User: I'd like to understand the surface this binder covers on the pectinesterase inhibitor domain-containing protein from lamiids. These are the two sequences.
Target: MVDAVTKKTVEIMDSIKELEKTNPEWIVPLSECSMFYYAVLKAAVPEAIAGLKKGVPKFAEMGMEDAAVEAETCEYSLKENGLNSPLSEKNTEIMDLSAVAKSIIRMLL
Starting binder: MSKREKMRENRRKLAKVAAKELKKGNTDAKDVYNTLLKYFKKDMPDIDDPDDVYRILRFIGALAEFAEKVKKELEKKQ

Predicted starting complex, target first:
């Protein structure tokens, strides 16, 4: 569900802040991941909620697809910098959760 | 290249542009937004699906808002 994506995104952003403190050499890719997950929290999720409230489930589907894209993009930024990161499991969790939410929303189309 | 792969790559490019502006000390949301918009217009002219344009503009807005968040954090350290 969309609110489950929100909760996980907050948890992941907190995890990113902790990783920045203990791994300062990873600051560049972690900062990029913070941008991607901020976009989930402030853009993708609000769009999905608005789409459901207005009876336009297409926008909710787009919002959940974007959430998955942002998580996957964070993973690519980590890989670009050669990082084996604990965030990879969390990125996969968001991707999976967003895919489930998207599938539920598609039933309303 | 798939649409999803293009979306990922375009967002990485925009995030790198935003990061460069923040590194230079530019945390003004309007300046960051206009820089990202200019880059989008020059570098991604083949995005013509209205839904894709809407999604990328929404993402650009979120990055400009992130710059404002960074500005507030820097002000707290003063």
């Amino acid at each position: 569900m969309v609110d489950a994506v929100t909760k996980k995104t907050v948890e992941i952003m907190d995890s990113i802040k902790e990783l920045e403190k203990t791994n300062p050499e990873w600051i560049v890719p972690l900062s990029e991941c913070s941008m991607f997950y901020y976009a989930v929290l402030k853009a993708a999720v609000p769009e999905a909620i608005a789409g459901l409230k207005k009876g336009v489930p297409k926008f909710a589907e787009m919002g959940m697809e974007d959430a998955a894209v942002e998580a996957e993009t964070c993973e690519y930024s980590l890989k670009e910098n050669g990082l084996n990161s604990p965030l990879s499991e969390k990125n996969t969790e968001i991707m999976d959760l967003s895919a489930v939410a998207k599938s539920i929303i598609r039933m309303l189309l | 290249m798939s649409k999803r792969e293009k979306m990922r790559e375009n967002r990485r490019k925009l995030a790198k542009v935003a990061a460069k502006e923040l590194k230079k000390g530019n945390t003004d949301a309007k300046d960051v937004y206009n820089t990202l918009l200019k880059y989008f217009k020059k570098d991604m002219p083949d995005i013509d699906d209205p839904d894709d344009v809407y999604r990328i503009l929404r993402f650009i807005g979120a990055l400009a808002e992130f710059a404002e968040k960074v500005k507030k954090e820097l002000e707290k350290k003063q």
What does the binder meet there?

Expert: It covers a helical surface with a greasy middle and an acidic rim. Target residues Met35, Phe36 and Ala39 form much of the middle, while Glu47, Asp66, Glu70, Glu72 and Glu80 supply negative charge around it. The binder's helices 1 and 3 make the contacts: arginines meet the acids, and Phe59, Leu63 and Phe66 sit over the middle. Structures and outcomes here are all computed, and no experiment stands behind them.

User: Start with helix 1. What does A19L do?

Expert: Predicted affinity rises, so Leu19 joins the current lead. Alanine only grazes the target's Met35, whereas leucine reaches Val28, Ser31 and Met35. The likely reason is size: a larger greasy side chain covers more of this mostly nonpolar spot. It is the only swap in the round, so the gain belongs to it.

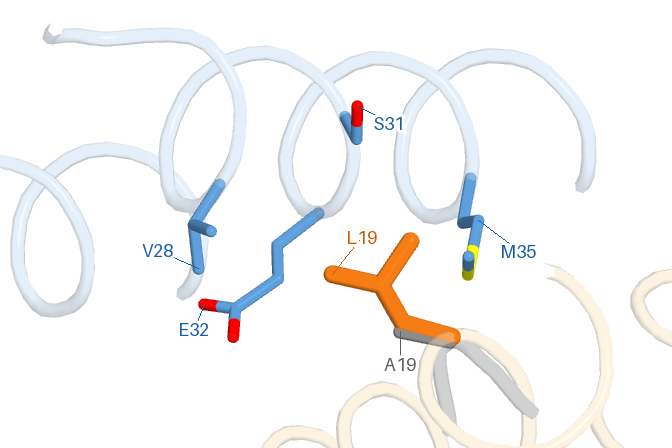
Close-up of A19L, with the old side chain in gray, the new one in orange and target residues Val28, Ser31, Glu32 and Met35 in blue. Only one of the repeated predictions is pictured each time, with dashes for its possible hydrogen bonds; the description keeps to bonds found in a majority of the models.

User: Next, R8K+R55Y+E65Y+F66R, one swap in helix 1 and three in helix 3?

Expert: The set is predicted to be strongly harmful, and the current lead stays. In the lead, Arg8 pairs with the target's Glu72 and hydrogen-bonds to Tyr76, Arg55 pairs with Glu65 and Asp66, binder Glu65 lies by Tyr38, and Phe66 covers Ser34, Met35 and Tyr38. The variant's placement is too uncertain to read new contacts. Putting a charged arginine where Phe66 meets greasy surface may hurt, but the four can't be separated.

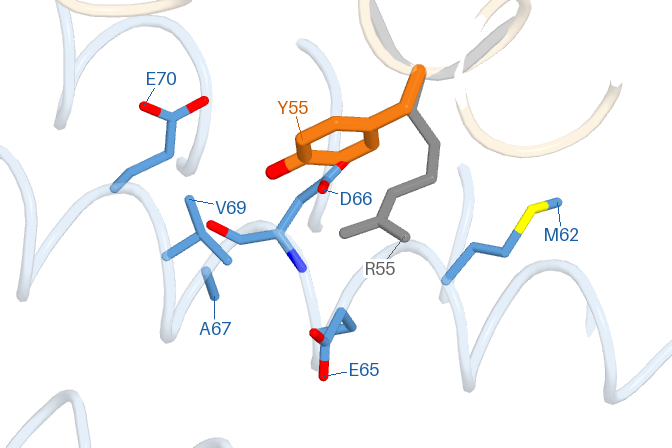
Close-up of R55Y, laid onto the earlier design's pose, near target residues Met62, Glu65, Asp66 and Glu70.

User: And A15S+R58K+F59S+A62V?

Expert: Predicted affinity falls steeply, and none of the four is kept. Ser15 in helix 1 still touches the target's Phe36. In helix 3, Lys58 keeps Ala43 but loses Arg58's salt bridges to Glu47 and Asp66, and Val62 adds Tyr38 to Ala39. Ser59 has no lasting contact, where Phe59 had covered Phe36, Ala39 and Glu70. Replacing a large aromatic with a small polar residue probably contributes, though the round doesn't isolate it.

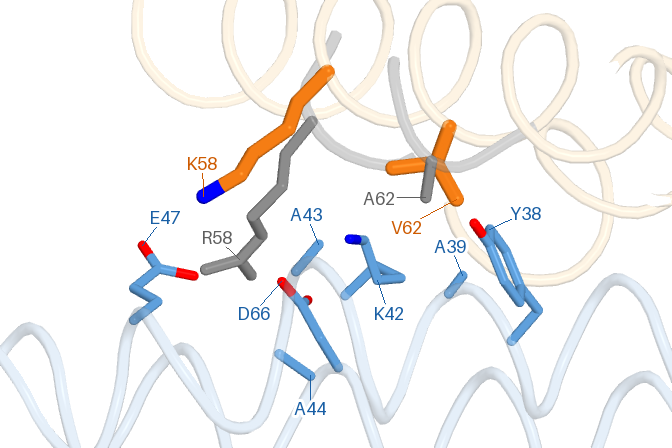
Close-up of R58K and A62V, with target residues Tyr38, Ala39, Ala43, Glu47 and Asp66.

User: What about E65G alone, in helix 3?

Expert: It is predicted to be harmless: no real change, and the current lead keeps Glu65. That glutamate rests against the target's Tyr38, and glycine, with no side chain, leaves only a light touch. The glutamate has no positively charged partner on the target, which may be why losing it costs so little.

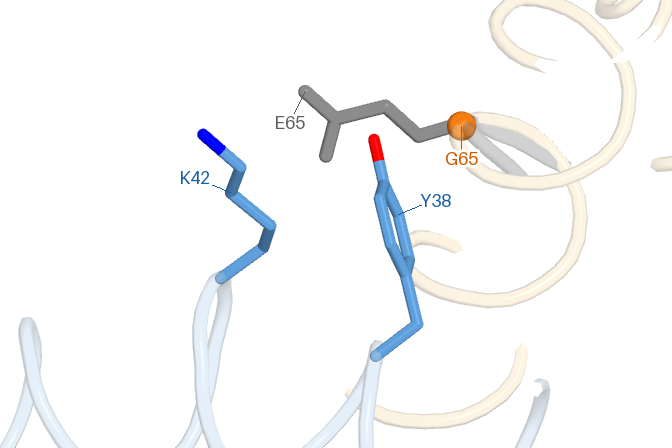
Close-up of E65G, with target residues Tyr38 and Lys42.

User: Then M7H+R8A+R55I+F59Y?

Expert: This combination is predicted to be far worse than the current lead, which stands. On helix 1, Met7 leaves the target's Val69 and His7 only brushes Asp66, while Ala8 touches Val69 but gives up Arg8's links to Glu72 and Tyr76. On helix 3, Ile55 lies against Glu47 and Met62 without Arg55's salt bridges to Glu65 and Asp66, and Tyr59 keeps Ala39 and Glu70 but not Phe36. Two positive charges vanish opposite acids, a plausible cause, but the swaps came together.

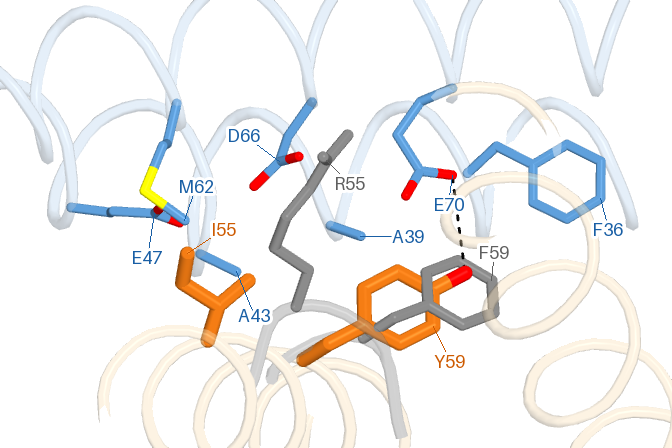
Close-up of R55I and F59Y, with target residues Phe36, Ala39, Glu47, Met62, Asp66 and Glu70.

User: R12L by itself, back in helix 1?

Expert: Predicted affinity hardly moves, so Arg12 remains in the current lead. Arginine lies on the target's Thr73 and pairs with Glu80; leucine keeps Thr73 and gains Phe36. A lost salt bridge and a new greasy contact may roughly cancel.

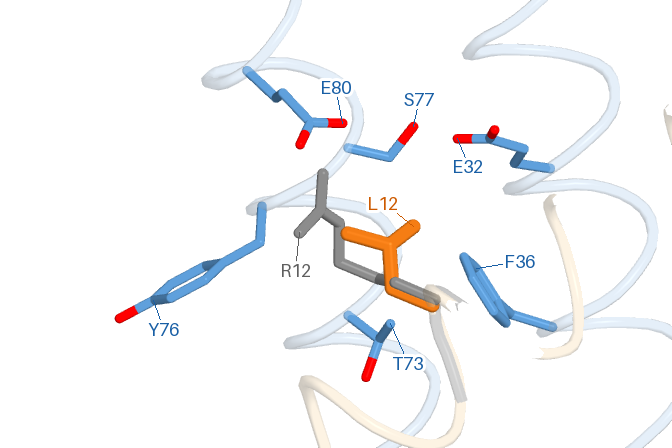
Close-up of R12L, with target residues Glu32, Phe36, Thr73, Tyr76 and Glu80.

User: And T35V, in helix 2?

Expert: Harmless, by prediction, with no meaningful difference; the current lead keeps Thr35. Neither threonine nor valine has a lasting contact with the target, so a small effect is unsurprising. Some contacts of binder residues Tyr54 and Arg58 shift, without a clear net benefit.

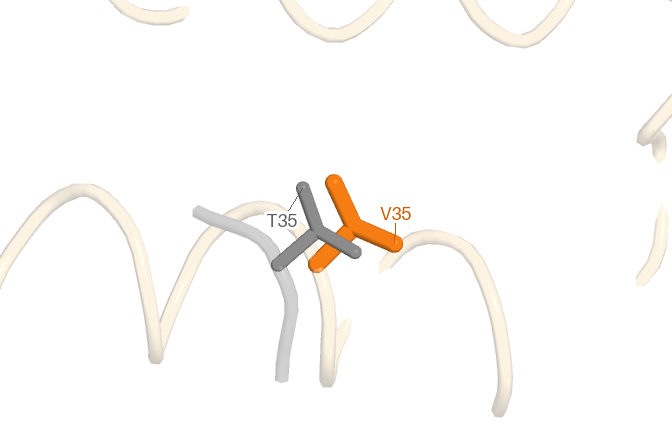
Close-up of T35V, where no target residue is close enough to be drawn.

User: How does R8N+A15M+L19V+R55I fare?

Expert: Badly: predicted affinity drops by a large margin, and the current lead is unchanged. The lead has Arg8 on the target's Glu72 and Tyr76, Ala15 on Phe36, Leu19 on Val28, Ser31 and Met35, and Arg55 on Met62, Glu65 and Asp66. The variant has no dependable placement, so what the new residues touch is unknown. Asn8 and Ile55 both remove positive charge facing acids, which may matter, but Met15 and Val19 could share the blame.

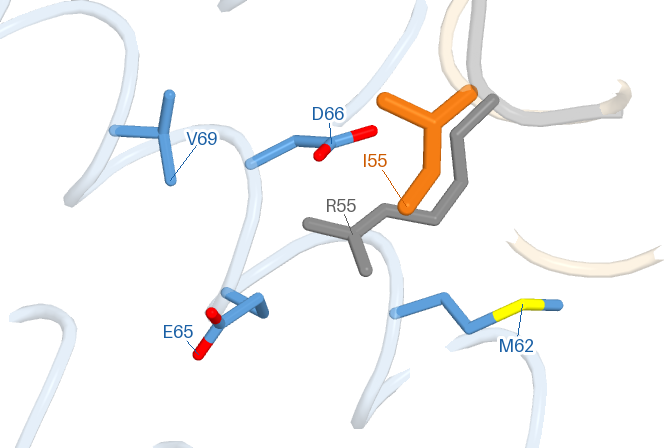
Close-up of R55I, laid onto the earlier design's pose, near target residues Met62, Glu65, Asp66 and Val69.

User: R11E+L19H+K23F+A62K?

Expert: Strongly harmful, according to the prediction, and nothing carries forward. In the current lead, Arg11 pairs with the target's Asp66 and Glu70 and lies on Val69, Leu19 fills its greasy spot, Lys23 grazes Val28, and Ala62 in helix 3 touches Ala39. This variant can't be placed reliably either. Glu11 would bring negative charge toward acidic residues, a likely problem, though not one the round isolates.

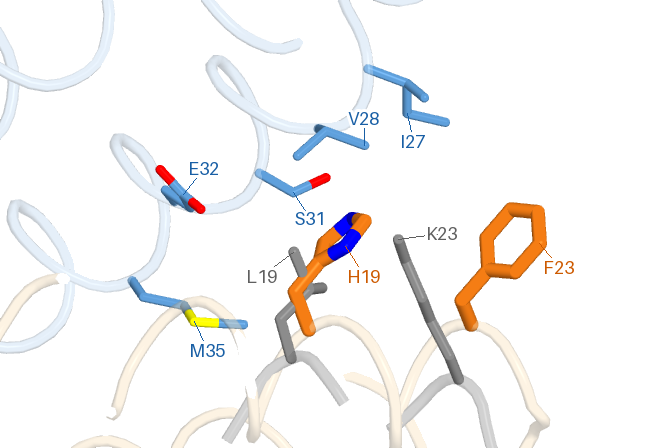
Close-up of L19H and K23F, with target residues Ile27, Val28, Ser31, Glu32 and Met35.

User: Now E9D+R12L+K23Q+D48T, three in helix 1 and one in a loop?

Expert: Predicted affinity rises, and all four swaps enter the current lead. Leu12 touches the target's Phe36 and Tyr76, giving up Arg12's contact with Thr73 and salt bridge to Glu80. Asp9 now grazes Tyr76, Gln23 grazes Val28 as Lys23 did, and position 48 has no lasting contact before or after. R12L alone made little difference earlier, so the gain belongs to the group, and the contacts don't show which member matters.

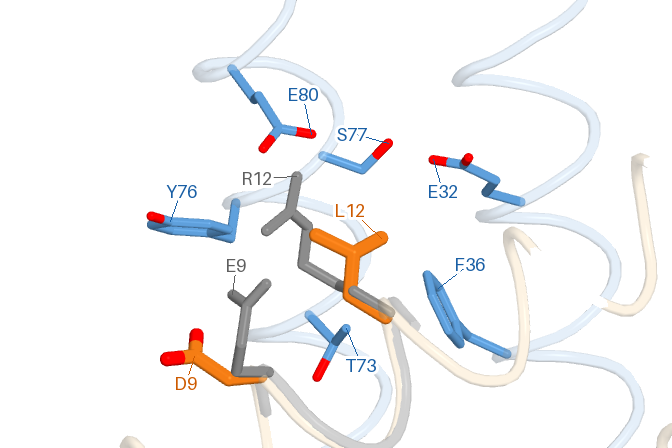
Close-up of R12L and E9D, with target residues Phe36, Thr73, Tyr76 and Glu80.

User: R11P alone?

Expert: This one swap is predicted to be severely harmful, so Arg11 stays in the current lead. Arginine pairs with the target's Asp66 and Glu70 and covers Val69. With proline, the complex has no trustworthy placement. Proline has no charge to offer those acids and fits poorly inside a helix; either could explain the fall.

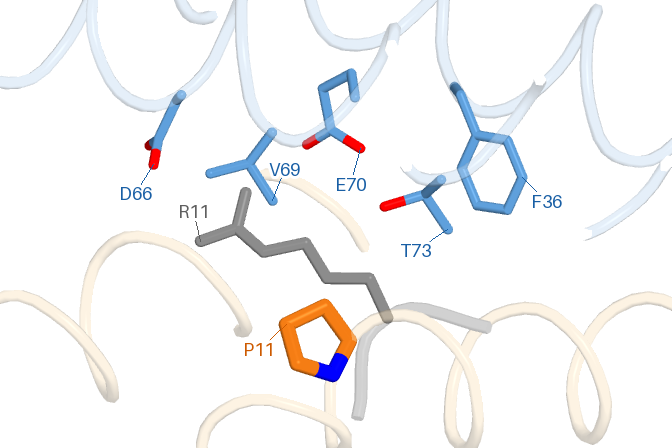
Close-up of R11P, laid onto the earlier design's pose, near target residues Asp66, Val69, Glu70 and Thr73.

User: R8K+A18V+L19S+R55N?

Expert: Predicted affinity falls, plainly though not drastically, and the current lead holds. Lys8 keeps the salt bridge to the target's Glu72 but loses Thr73 and Tyr76. Val18 stays on Met35 as Ala18 did. Ser19 merely skims Glu32 and Met35, and Asn55 has a hydrogen bond to Asp66 in place of Arg55's salt bridges and its contact with Met62. Small, polar Ser19 probably covers the greasy spot poorly, but the loss is shared among four swaps.

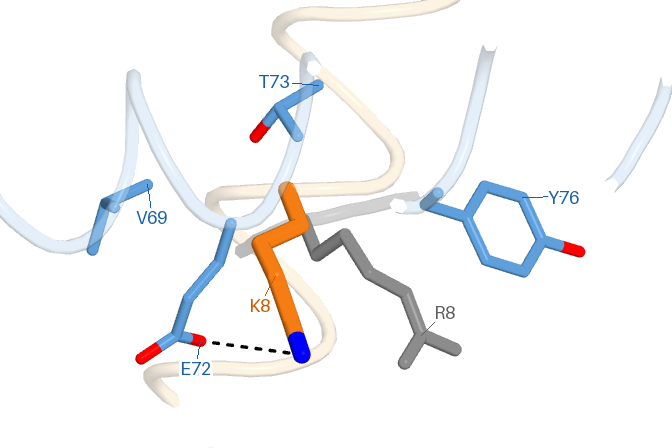
Close-up of R8K, with target residues Val69, Glu72, Thr73 and Tyr76.

User: L12R+Q23A+K38D+T48D?

Expert: The group is predicted to be harmful, so Leu12, Gln23, Lys38 and Thr48 stay. Arg12 restores the contact with the target's Thr73 and the salt bridge to Glu80 but loses Phe36 and Tyr76. Ala23 gives up a faint touch, and positions 38 and 48 have no lasting contact either way. Extra negative charge on the binder may suit an acidic surface poorly, but the contacts don't settle it.

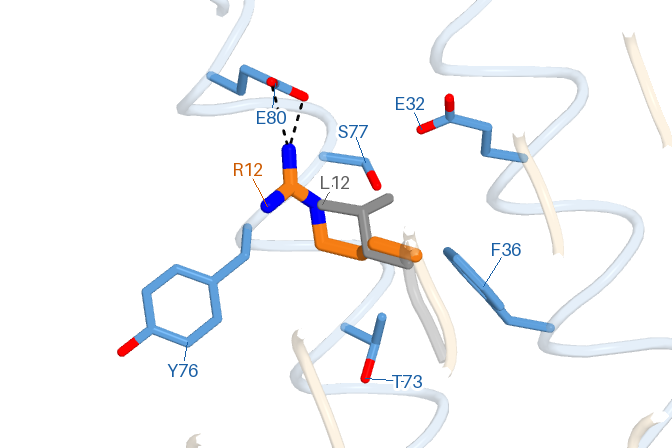
Close-up of L12R, with target residues Phe36, Thr73, Tyr76 and Glu80.

User: A18V+D31Y+E65G+K76A, spread over all three helices?

Expert: Together they are predicted to be helpful, and all four join the current lead. Val18 still covers the target's Met35, with a somewhat larger side chain than alanine. Gly65 loses Glu65's side-chain contact with Tyr38, but its backbone hydrogen-bonds to that residue. Positions 31 and 76 have no lasting target contact before or after. E65G alone was neutral earlier, and the contacts don't say which swap, or which pairing, brings the gain.

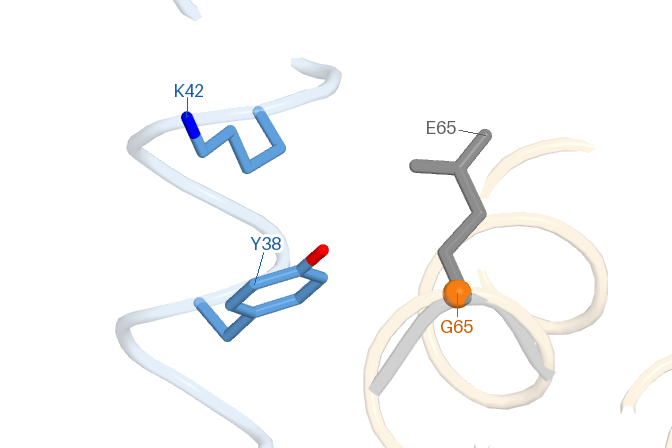
Close-up of E65G, with target residues Tyr38 and Lys42.

User: R4Q+R8Y+L12F+L63F?

Expert: Predicted affinity falls sharply, and the current lead is untouched. Arg4 pairs with the target's Glu65 and Glu72, while Gln4 only grazes Glu72. Tyr8 still lies on Glu72 but can't form Arg8's salt bridge. Phe12 touches Thr73 and misses Phe36 and Tyr76; Phe63, in helix 3, adds Phe36 and Ala39 to Met35. Losing two positive charges beside acids is the likeliest harm, though it isn't isolated.

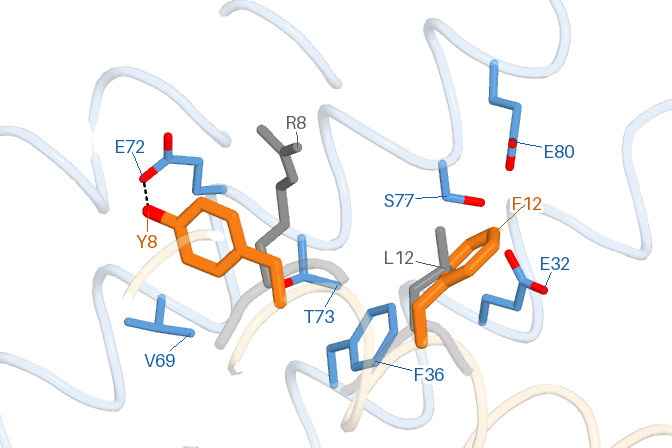
Close-up of L12F and R8Y, with target residues Phe36, Val69, Glu72, Thr73 and Glu80.

User: R8K+L19F+R55W+F66W?

Expert: It is predicted to be harmful, and the current lead stays, even though several contacts grow. Lys8 keeps Glu72 and Thr73 on the target but loses Tyr76. Phe19 adds Ile27 to Val28 and Ser31. Trp55 spreads over Ala44, Glu47, Met62, Gly63 and Asp66 without Arg55's salt bridge to Asp66, and Trp66 adds Ser31 and a hydrogen bond to Ser34. The lost charge at 55 may outweigh the added bulk, but the contacts alone don't explain the result.

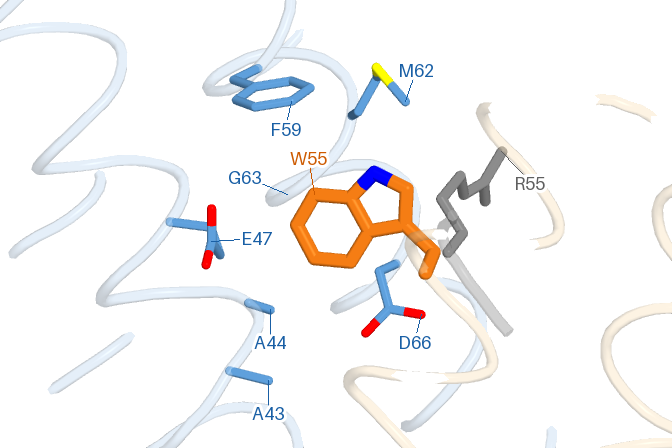
Close-up of R55W, with target residues Ala44, Glu47, Met62, Gly63 and Asp66.

User: And M7E+L12R+K41E+G61E?

Expert: Predicted affinity falls, and the current lead keeps its original residues at all four positions. Met7 covers the target's Val69, while Glu7 sits near the like-charged Glu65. Arg12 pairs with Glu32 and Glu80, touches Thr73 and Tyr76 and hydrogen-bonds to Ser77, but loses Phe36. Positions 41 and 61 have no lasting contact either way. Repulsion at Glu7 is a reasonable suspect, not an isolated cause.

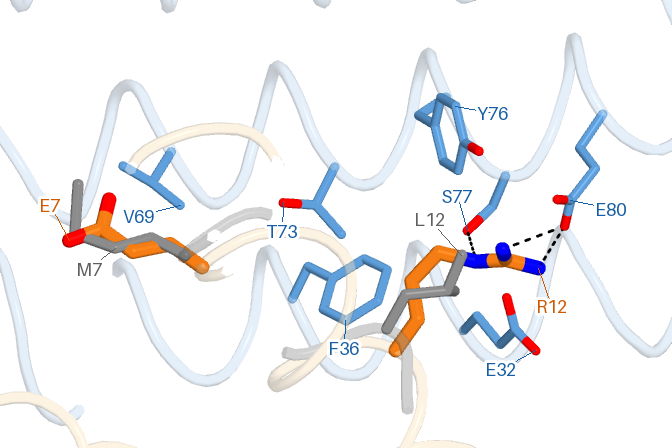
Close-up of L12R and M7E, with target residues Phe36, Val69, Thr73, Tyr76 and Glu80.

User: Which design is best overall?

Expert: The current lead after that round: the start plus E9D+R12L+A18V+A19L+K23Q+D31Y+D48T+E65G+K76A. It is predicted to be far better than the starting binder.
Best design: MSKREKMRDNRLKLAKVVLKELQKGNTDAKYVYNTLLKYFKKDMPDITDPDDVYRILRFIGALAGFAEKVKKELEAKQ

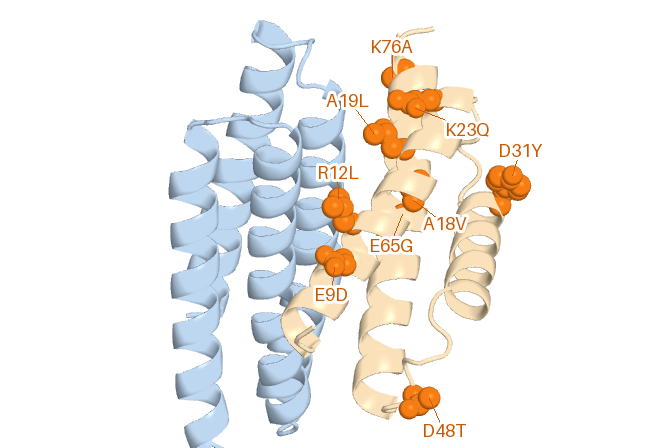
The whole complex, with the target in pale blue, the binder in pale orange and the side chains that differ from the start as orange spheres.

User: What does this target want from a binder, then?

Expert: The predictions favor positive charge around the rim and well-fitted greasy side chains in the middle. On helix 1, Arg4, Arg8 and Arg11 face the target's Glu65, Asp66, Glu70 and Glu72; on helix 3, Arg55 and Arg58 face Asp66 and Glu47. Every round that replaces one of these arginines is predicted to be worse, but only R11P shows it for a single swap, and proline's poor fit in a helix clouds even that.

In the middle, Leu19 has the clearest support, since A19L helps alone. Serine, valine, histidine and phenylalanine at 19 all appear in losing groups, so leucine is the safest choice there, not a proven optimum. Phe59 and Phe66 are best kept aromatic and greasy, though tyrosine at 59 and tryptophan at 66 also sit in losing groups. Met7 suits Val69, and Val18 suits Met35.

Position 12 is more forgiving: arginine and leucine score alike when swapped alone, and leucine belongs to the best design. Position 65 needs no side chain, as glycine is harmless there.

What to avoid is negative charge facing the acidic rim, small polar residues over the greasy middle, and proline within helix 1. Bulk isn't a goal in itself, because the round with Trp55 and Trp66 gains contacts and still loses predicted affinity. The contribution of positions away from the target, such as 31, 48 and 76, remains open.